# Mutations in a nanobody modelled against a Nif11 domain protein

The starting design is a 120-residue nanobody (VHH) that finds no well-defined position on its target, a Nif11 domain-containing protein from Cyanophyceae. Nothing here is measured: all structures and effects on binding come from computation.

Target sequence: MSSQVAQFHQQVLQDRTLVEQLRTAGNFQGFVHLTVKLGKEHGYNFTQREVETYVRRNMLTLIRQFS

Starting nanobody: EVQLVESGGGLVQAGGSLRLSCAASGFTIRNAIVYWYRQAPGKEREWVAAINKLGMSAYADSVKGRFTISRDNSKNTVYLQMNSLKPEDTAVYYCNVEVKYRDGGSVNYWGQGTQVTVSS

The predicted pose of the binder on its target:
Amino acid sequence: MSSQVAQFHQQVLQDRTLVEQLRTAGNFQGFVHLTVKLGKEHGYNFTQREVETYVRRNMLTLIRQFS
Amino acid sequence: EVQLVESGGGLVQAGGSLRLSCAASGFTIRNAIVYWYRQAPGKEREWVAAINKLGMSAYADSVKGRFTISRDNSKNTVYLQMNSLKPEDTAVYYCNVEVKYRDGGSVNYWGQGTQVTVSS
């Protein structure tokens, strides 16, 4: 069973506009905030804490995806 | 000419701190991923830390909470702040810069390494 953050992550990988928007974050906190904002705009309901937890568990992968 | 130069290594007592630098020339690190690796005598090279252009950083479990990777694009340099050093941290530290191209390919540049020795 996938979390909403994990589901949004897969949607982001399929949408270059979302990838490019997230790549404009200036730092990690900005990335987390923008992820929550974009998630809400795309019908998800997850929190900053849930994003932080997901990123911490997947940090090396996400580092490569948003470079 | 493309070059990566690590510096800041040395001899330090356990519990001490060092700040390593990885200075790039001939290319920009602005959009690169930068990794730190280390290699102790007789062991395989192991990954230590990574940072991307967004400042997202990751650490090996053995250094988490003690090491901090950072970047300064204006100086084209990446740093590794190493605190609470242990004898187990003794190694040659290498920076590796991965530059990605639009076609999906990438190039990795390696420095020559800087020695860190932690005495008990």

Residues are numbered sequentially along each chain, not by an antibody scheme. Every mutation is in the nanobody. Each design is built on and compared with the baseline, the best design up to that point.

## 1. Ile33Tyr + Asn52Gly + Lys53Gln

Ile33 lies in CDR1, and Asn52 and Lys53 in CDR2; none has assignable contacts. The combination is predicted to be damaging. The nanobody still has no reliable placement, so contacts cannot explain the decline.

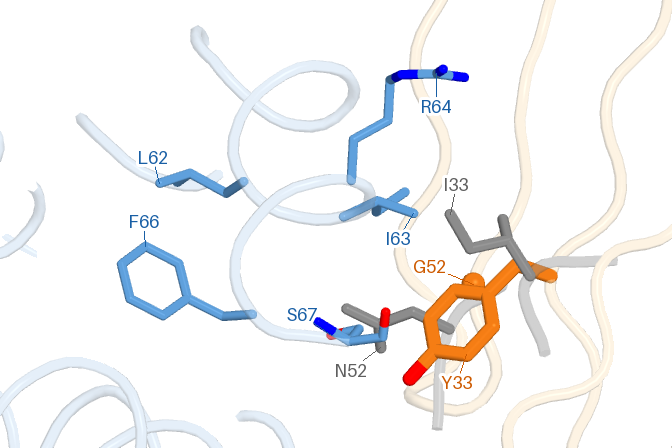
Ile33Tyr and Asn52Gly with target Ile63, Arg64 and Phe66, showing old side chains in gray, new ones in orange and target residues in blue. Throughout, dashed lines are the polar contacts of just the one model drawn; a bond that most other predictions lack is treated as absent in the text.

## 2. Lys100Asn

This mutation replaces a positively charged CDR3 residue, which has no known partner, with a shorter, neutral amide. Predicted affinity is essentially unchanged. The binding position remains uncertain, and the baseline keeps Lys100.

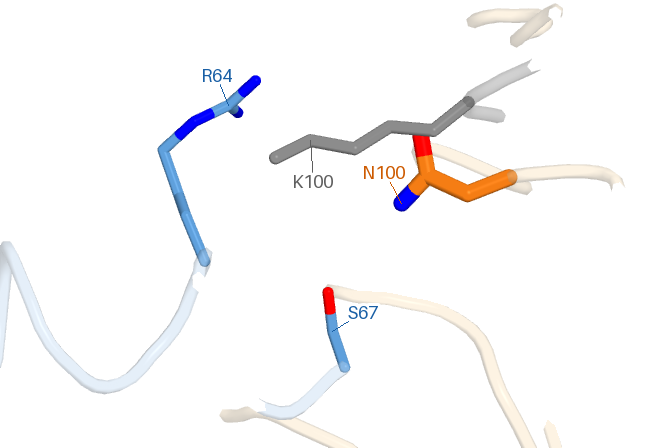
Lys100Asn with target Arg64 and Ser67.

## 3. Ile33Leu

Ile33 in CDR1, still without defined contacts, becomes its isomer leucine. The exchange is predicted to be tolerated, with no clear gain. Leu33 rests against target Ile63, a natural hydrophobic pairing, but the starting design remains the baseline.

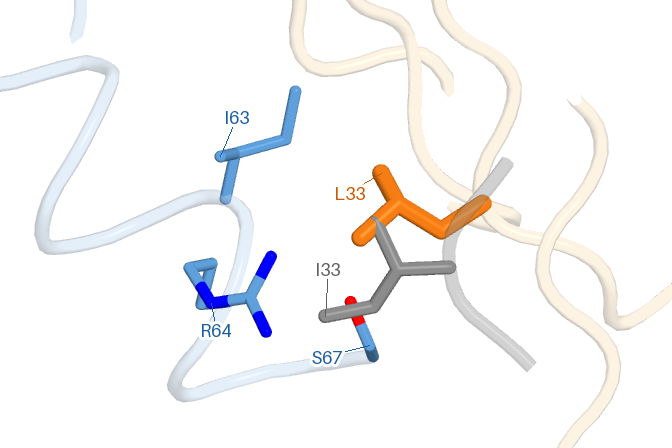
Ile33Leu with target Ile63, Arg64 and Ser67.

## 4. Tyr35Gln + Asn52Ser + Ser57Ala

Three side chains without established partners become smaller, one in CDR1 and two in CDR2. This design is predicted to bind more weakly. It settles into no definite orientation, leaving the cause unresolved.

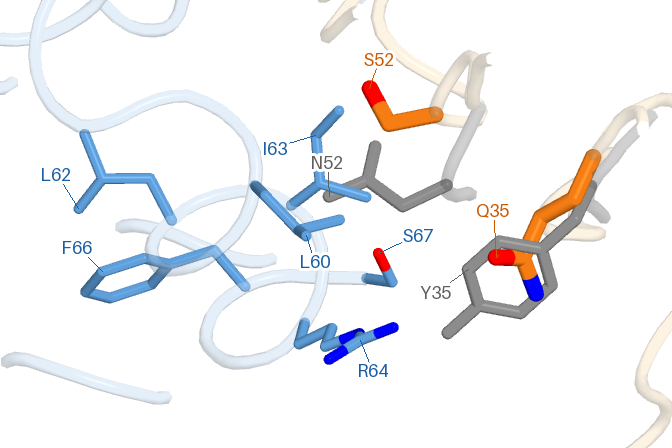
Asn52Ser and Tyr35Gln with target Leu60, Ile63 and Arg64.

## 5. Met56Phe

A rigid aromatic ring replaces the flexible Met56 in CDR2, for which no contacts can be assigned. The modelled interface improves, and this design becomes the baseline.

The nanobody now has a defined pose, with Phe56 lying against target Phe28, Phe31, Val55, Met59, Leu62 and Ile63. These helical residues form a hydrophobic patch. The broad ring probably anchors the nanobody by shielding that surface from water and packing with the target's own aromatic rings.

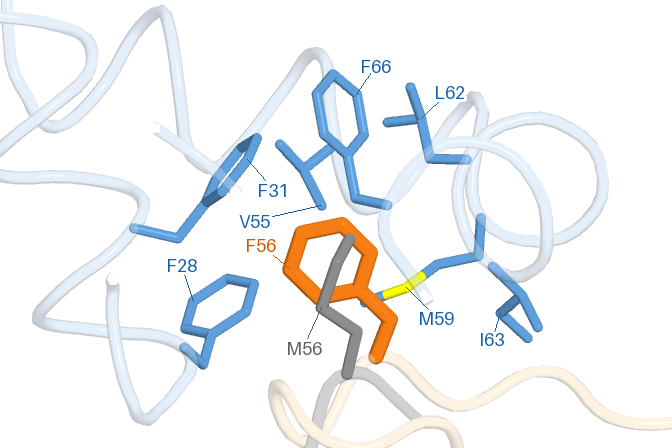
Met56Phe with target Phe28, Phe31, Val55, Met59, Leu62 and Ile63.

## 6. Ile33Leu + Ser57Met + Lys100Gly

In the baseline, Ile33 contacts target Ile63, Arg64 and Ser67. Ser57 in CDR2 grazes target Met59 and Ile63, while Lys100 brushes target Arg64 and Ser67. Predicted affinity rises, and all three mutations are carried forward.

Leu33 retains the target's Ile63 and Arg64, Met57 remains peripheral, and Gly100 has no persistent partner. Removing a positive charge near target Arg64 may help, as may the different branching of leucine, but this design cannot separate the effects.

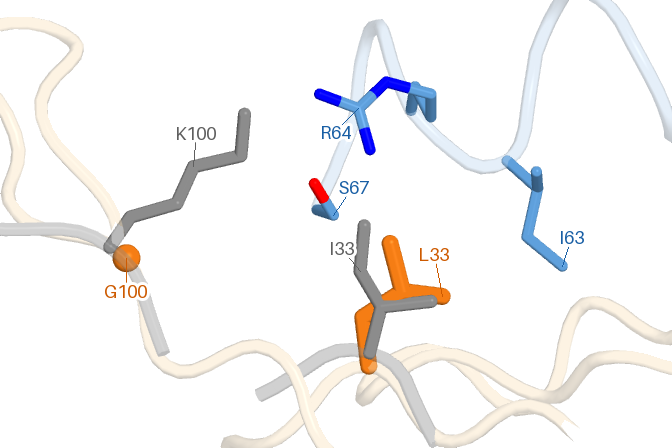
Ile33Leu and Lys100Gly with target Ile63, Arg64 and Ser67.

## 7. Gly55Leu + Tyr101Phe + Val107Thr

Neither Gly55 in CDR2 nor Tyr101 and Val107 in CDR3 touch the target consistently. The set is predicted to be advantageous and joins the baseline.

Phe101 now packs against the target's terminal Ser67, while nanobody Leu55 and Thr107 form no lasting contacts. Elsewhere, nanobody Leu54 loses its contact with target Phe66. Losing the tyrosine hydroxyl may let the ring at 101 settle closer, although the other mutations could contribute through loop shape.

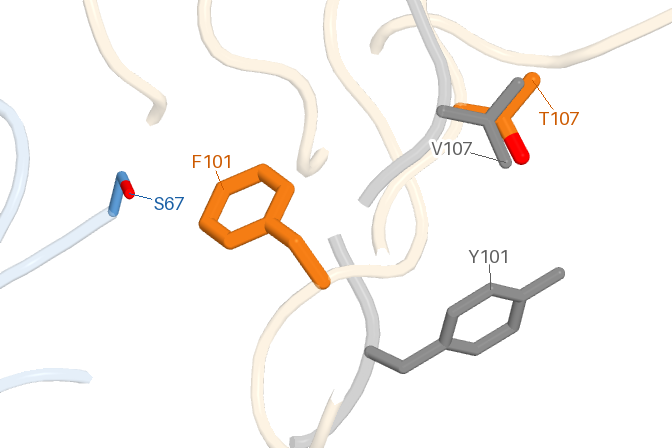
Tyr101Phe and Val107Thr with target Ser67, the two designs superposed.

## 8. Ile51His + Phe56Leu + Arg102Pro

Ile51 in CDR2 lightly touches target Ile63, Phe56 covers the hydrophobic patch, and Arg102 in CDR3 sits near the like-charged target Arg23. The modelled interface deteriorates sharply.

No dependable pose survives. Leucine may be too small to replace the ring at 56, while His51 adds polarity and Pro102 constrains the backbone. Any benefit from removing the charge at 102 is masked.

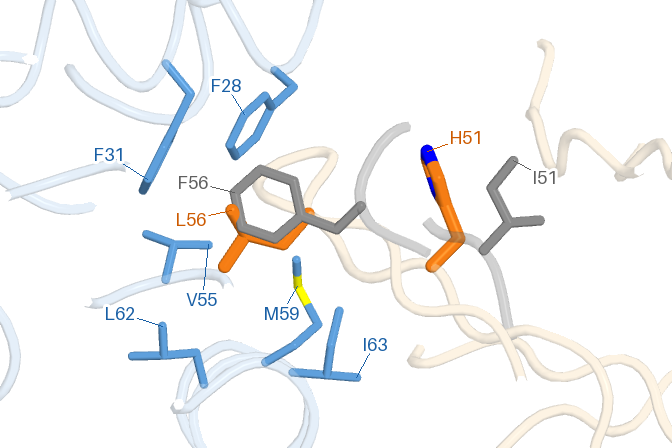
Phe56Leu and Ile51His with target Phe28, Phe31, Met59 and Ile63.

## 9. Leu33Arg + Leu54Thr + Phe56His

Leu33 lies against target Ile63 and Arg64, and Phe56 against the hydrophobic patch. Leu54 in CDR2 contacts the target's Ala25, Gly26 and Asn27 loop and Phe31, and forms a backbone-to-backbone hydrogen bond with target Phe28. Predicted affinity falls steeply.

The complex loses its defined arrangement. All three replacements add polarity at hydrophobic contact sites, and Arg33 would bring a positive charge toward target Arg64. Any of these could be responsible.

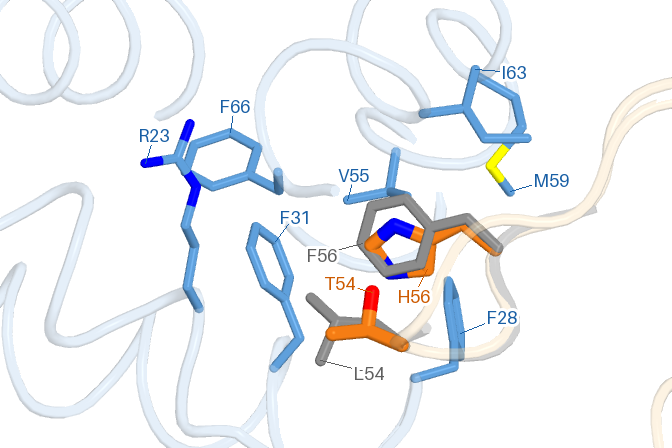
Phe56His and Leu54Thr with target Phe28, Phe31 and Met59, the two designs superposed.

## 10. Leu33Phe + Leu54Glu + Phe56Tyr

The same positions change again: Leu33 beside target Ile63 and Arg64, Leu54 along the target loop, and Phe56 on the patch. The design is predicted to bind much more weakly.

Its placement becomes uncertain. Burying the Glu54 carboxylate or the Tyr56 hydroxyl against nonpolar residues would be costly, and Phe33 may be too bulky for its site.

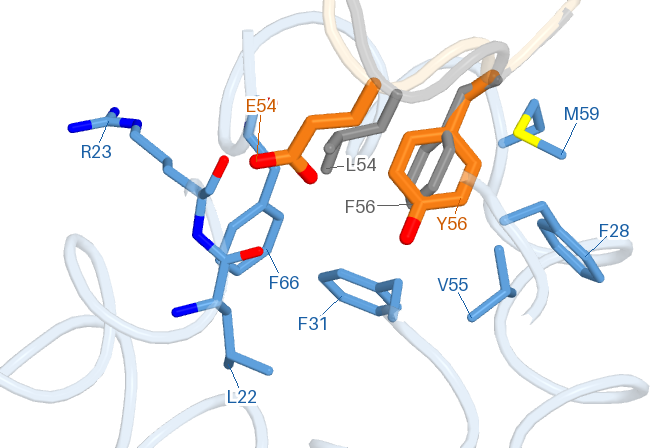
Phe56Tyr and Leu54Glu with target Phe28, Phe31 and Val55, the two designs superposed.

## 11. Leu33Phe + Leu55Ala + Asp103Asn

Of these nanobody residues, only Leu33 has steady partners, target Ile63 and Arg64; Leu55 in CDR2 and Asp103 in CDR3 have none. The combination is predicted to be severely damaging.

Although Leu54 and Phe56 are retained, the pose is no longer reliable. Crowding by Phe33 is the simplest explanation, though indirect effects of the other mutations cannot be excluded.

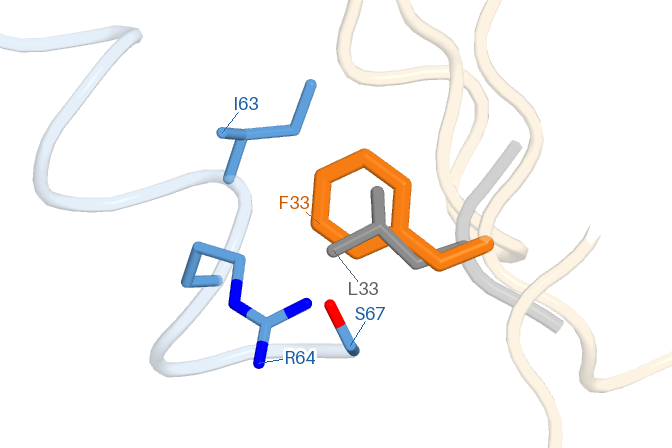
Leu33Phe with target Ile63, Arg64 and Ser67.

## 12. Leu55Glu + Phe56Met + Met57Ser

In this CDR2 stretch, Leu55 has no stable contact, Phe56 spans the patch, and Met57 skims target Met59 and Ile63. Predicted affinity falls substantially.

Met56 reaches target Met59, Leu62 and Ile63 but misses Phe28, Phe31 and Val55. Nanobody Glu55 and Ser57 leave the contacts at their positions unchanged. Partial coverage of the patch is the likely cause, consistent with design 5.

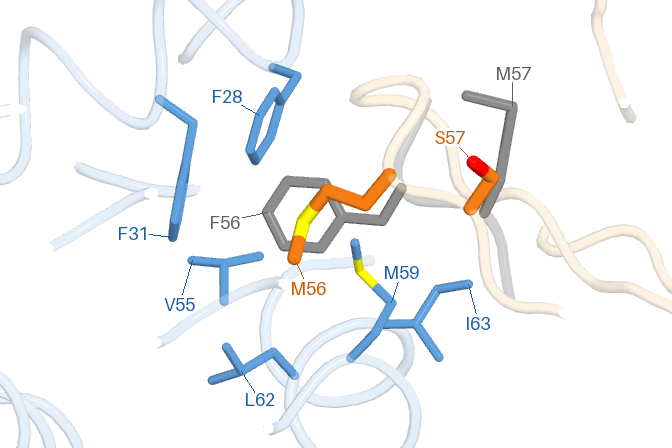
Phe56Met and Met57Ser with target Phe28, Phe31, Val55 and Met59.

## 13. Ala50Asp

Ala50, at the start of CDR2, makes only glancing contact with target Ile63. With this single mutation, the modelled interface deteriorates markedly.

The nanobody can no longer be placed with confidence. A larger, charged side chain probably cannot fit or stay hydrated beside the target's isoleucine. Even a marginal contact can mark a sensitive position.

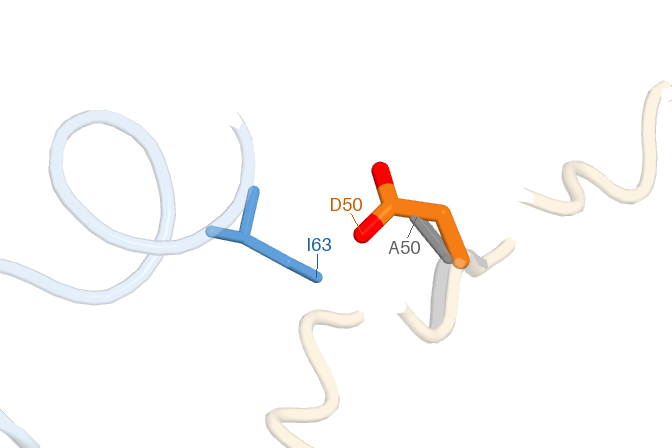
Ala50Asp with target Ile63, the two designs superposed.

## 14. Ile29Met + Arg102Glu + Asp103Ser

Ile29 in CDR1 and Asp103 in CDR3 lack regular partners, while Arg102 lies close to target Arg23. This design is predicted to bind much more tightly and becomes the baseline.

None of the new residues contacts the target steadily, and nanobody Ala58 loses its packing against target Leu60. Relief of the repulsion between nanobody Arg102 and target Arg23 is a plausible reason for the gain. Glu102 forms no persistent salt bridge, however, and its effect is not isolated.

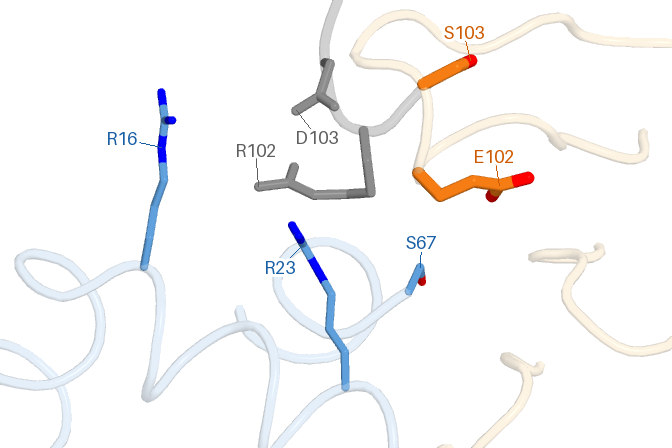
Arg102Glu and Asp103Ser with target Arg16, Arg23 and Ser67.

## 15. Leu33Ile

Leu33, now touching target Ile63, Arg64 and Ser67, reverts to the starting residue. Predicted affinity falls sharply.

Ile33 keeps the same partners, but nanobody Lys53 no longer packs against target Arg23, nor Phe101 against target Ser67. Isoleucine branches closer to the backbone and may displace the neighbouring loops. The two isomers perform alike in design 3, so the preference for leucine appears to depend on the surrounding interface.

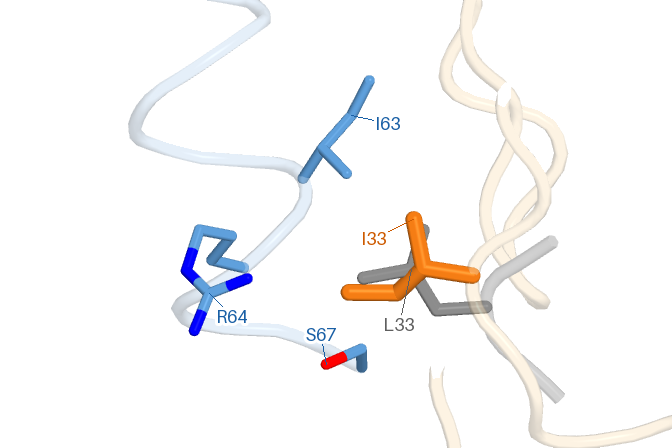
Leu33Ile with target Ile63, Arg64 and Ser67.

## 16. Leu54Gly + Ala58Ser + Glu98Asn

Leu54 contacts the target loop and Phe31 and hydrogen-bonds to the target's Phe28 backbone. Ala58 in CDR2 grazes target Met59, Leu60 and Ile63, and Glu98 in CDR3 forms a salt bridge with target Arg64. The set is predicted to be highly damaging.

No well-defined complex remains. Gly54 removes a packing side chain and may loosen the backbone, while neutral Asn98 cannot form the salt bridge. Both losses probably matter, though their shares and that of Ser58 are unknown.

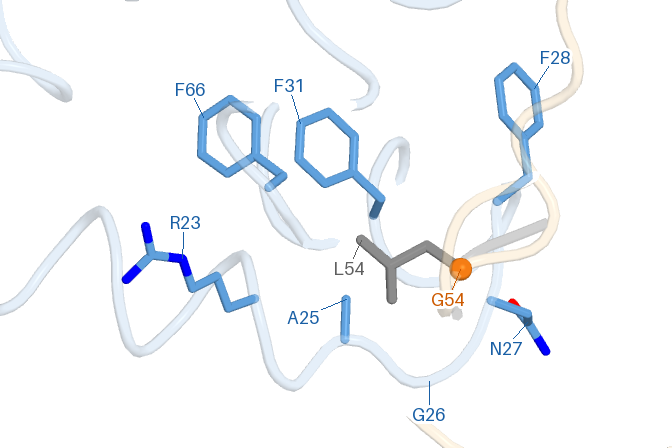
Leu54Gly with target Ala25, Gly26, Asn27, Phe28 and Phe31, the two designs superposed.

## 17. Ala50Tyr + Asn52Val + Ala58Phe

Ala50 and Ala58 lightly touch the target helix around Ile63. Asn52 packs against that target residue and hydrogen-bonds to its backbone. The modelled interface deteriorates greatly.

The binding orientation becomes indeterminate. Two aromatic rings may overfill spaces suited to alanine, and valine has no side-chain group for hydrogen bonding.

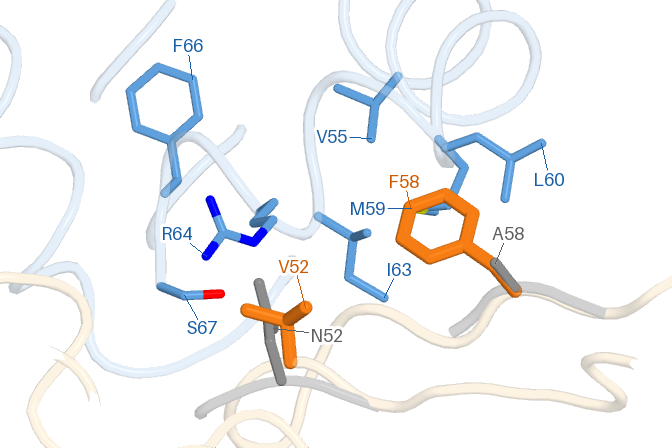
Ala58Phe and Asn52Val with target Met59, Leu60 and Ile63, the two designs superposed.

## 18. Leu33Ile + Phe56Met + Phe101Tyr

Three positions revert to their starting residues. Leu33 contacts target Ile63, Arg64 and Ser67, Phe56 covers the patch, and Phe101 contacts target Arg64 and Ser67. The design is predicted to bind far more weakly.

Ile33 loses target Ile63, Tyr101 loses target Ser67, and Met56 again misses target Phe28, Phe31 and Val55. Designs 5 and 15 suggest that the reversions at 56 and 33 could account for the decline, leaving the role of Tyr101 uncertain.

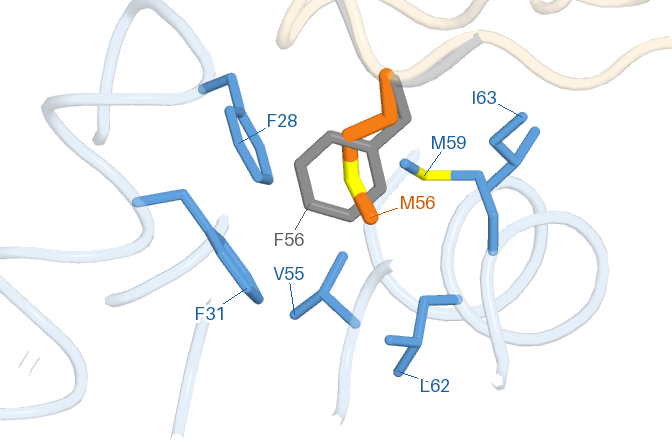
Phe56Met with target Phe28, Phe31, Val55, Met59, Leu62 and Ile63.

## The final design and what the target favors

Design 14 is the best overall, with a confidently modelled interface and much higher predicted affinity than the start. It accumulates the mutations of designs 5, 6, 7 and 14.

Final nanobody: EVQLVESGGGLVQAGGSLRLSCAASGFTMRNALVYWYRQAPGKEREWVAAINKLLFMAYADSVKGRFTISRDNSKNTVYLQMNSLKPEDTAVYYCNVEVGFESGGSTNYWGQGTQVTVSS

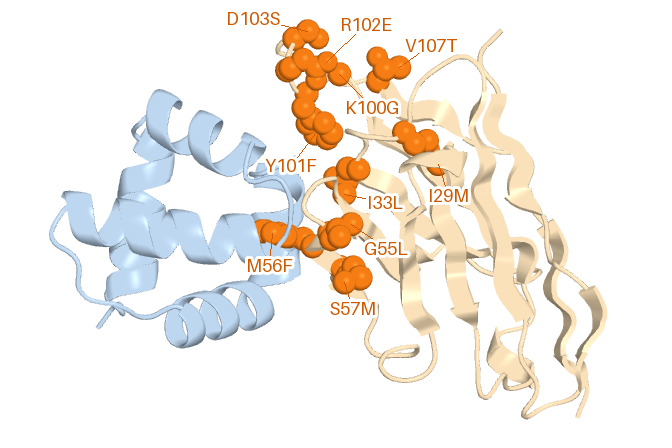
The final complex, with the target in pale blue, the nanobody in pale orange and side chains that differ from the start as orange spheres.

The predictions favor a hydrophobic interface centred on CDR2. Phenylalanine at 56 covers the target patch formed by Phe28, Phe31, Val55, Met59, Leu62 and Ile63, and leucine at 33 packs against target Ile63, Arg64 and Ser67. These two preferences are supported by single mutations. Further packing comes from Leu54 on the target loop and Phe31, framework Trp47 on target Leu60, and Phe101 on target Arg64 and Ser67.

Polar contacts surround this core. Nanobody Asn52, Lys53 and Leu54 hydrogen-bond to the backbones of target Ile63, Arg23 and Phe28, respectively, and the acidic Glu98 pairs with target Arg64. Their individual contributions are not established.

The predictions argue against aspartate at 50, isoleucine at 33 in the developed interface, and methionine at 56. Less directly, they disfavor smaller or more polar residues at 54 and 56, bulky rings at 33, 50 and 58, and positive charge near the target's Arg23 and Arg64.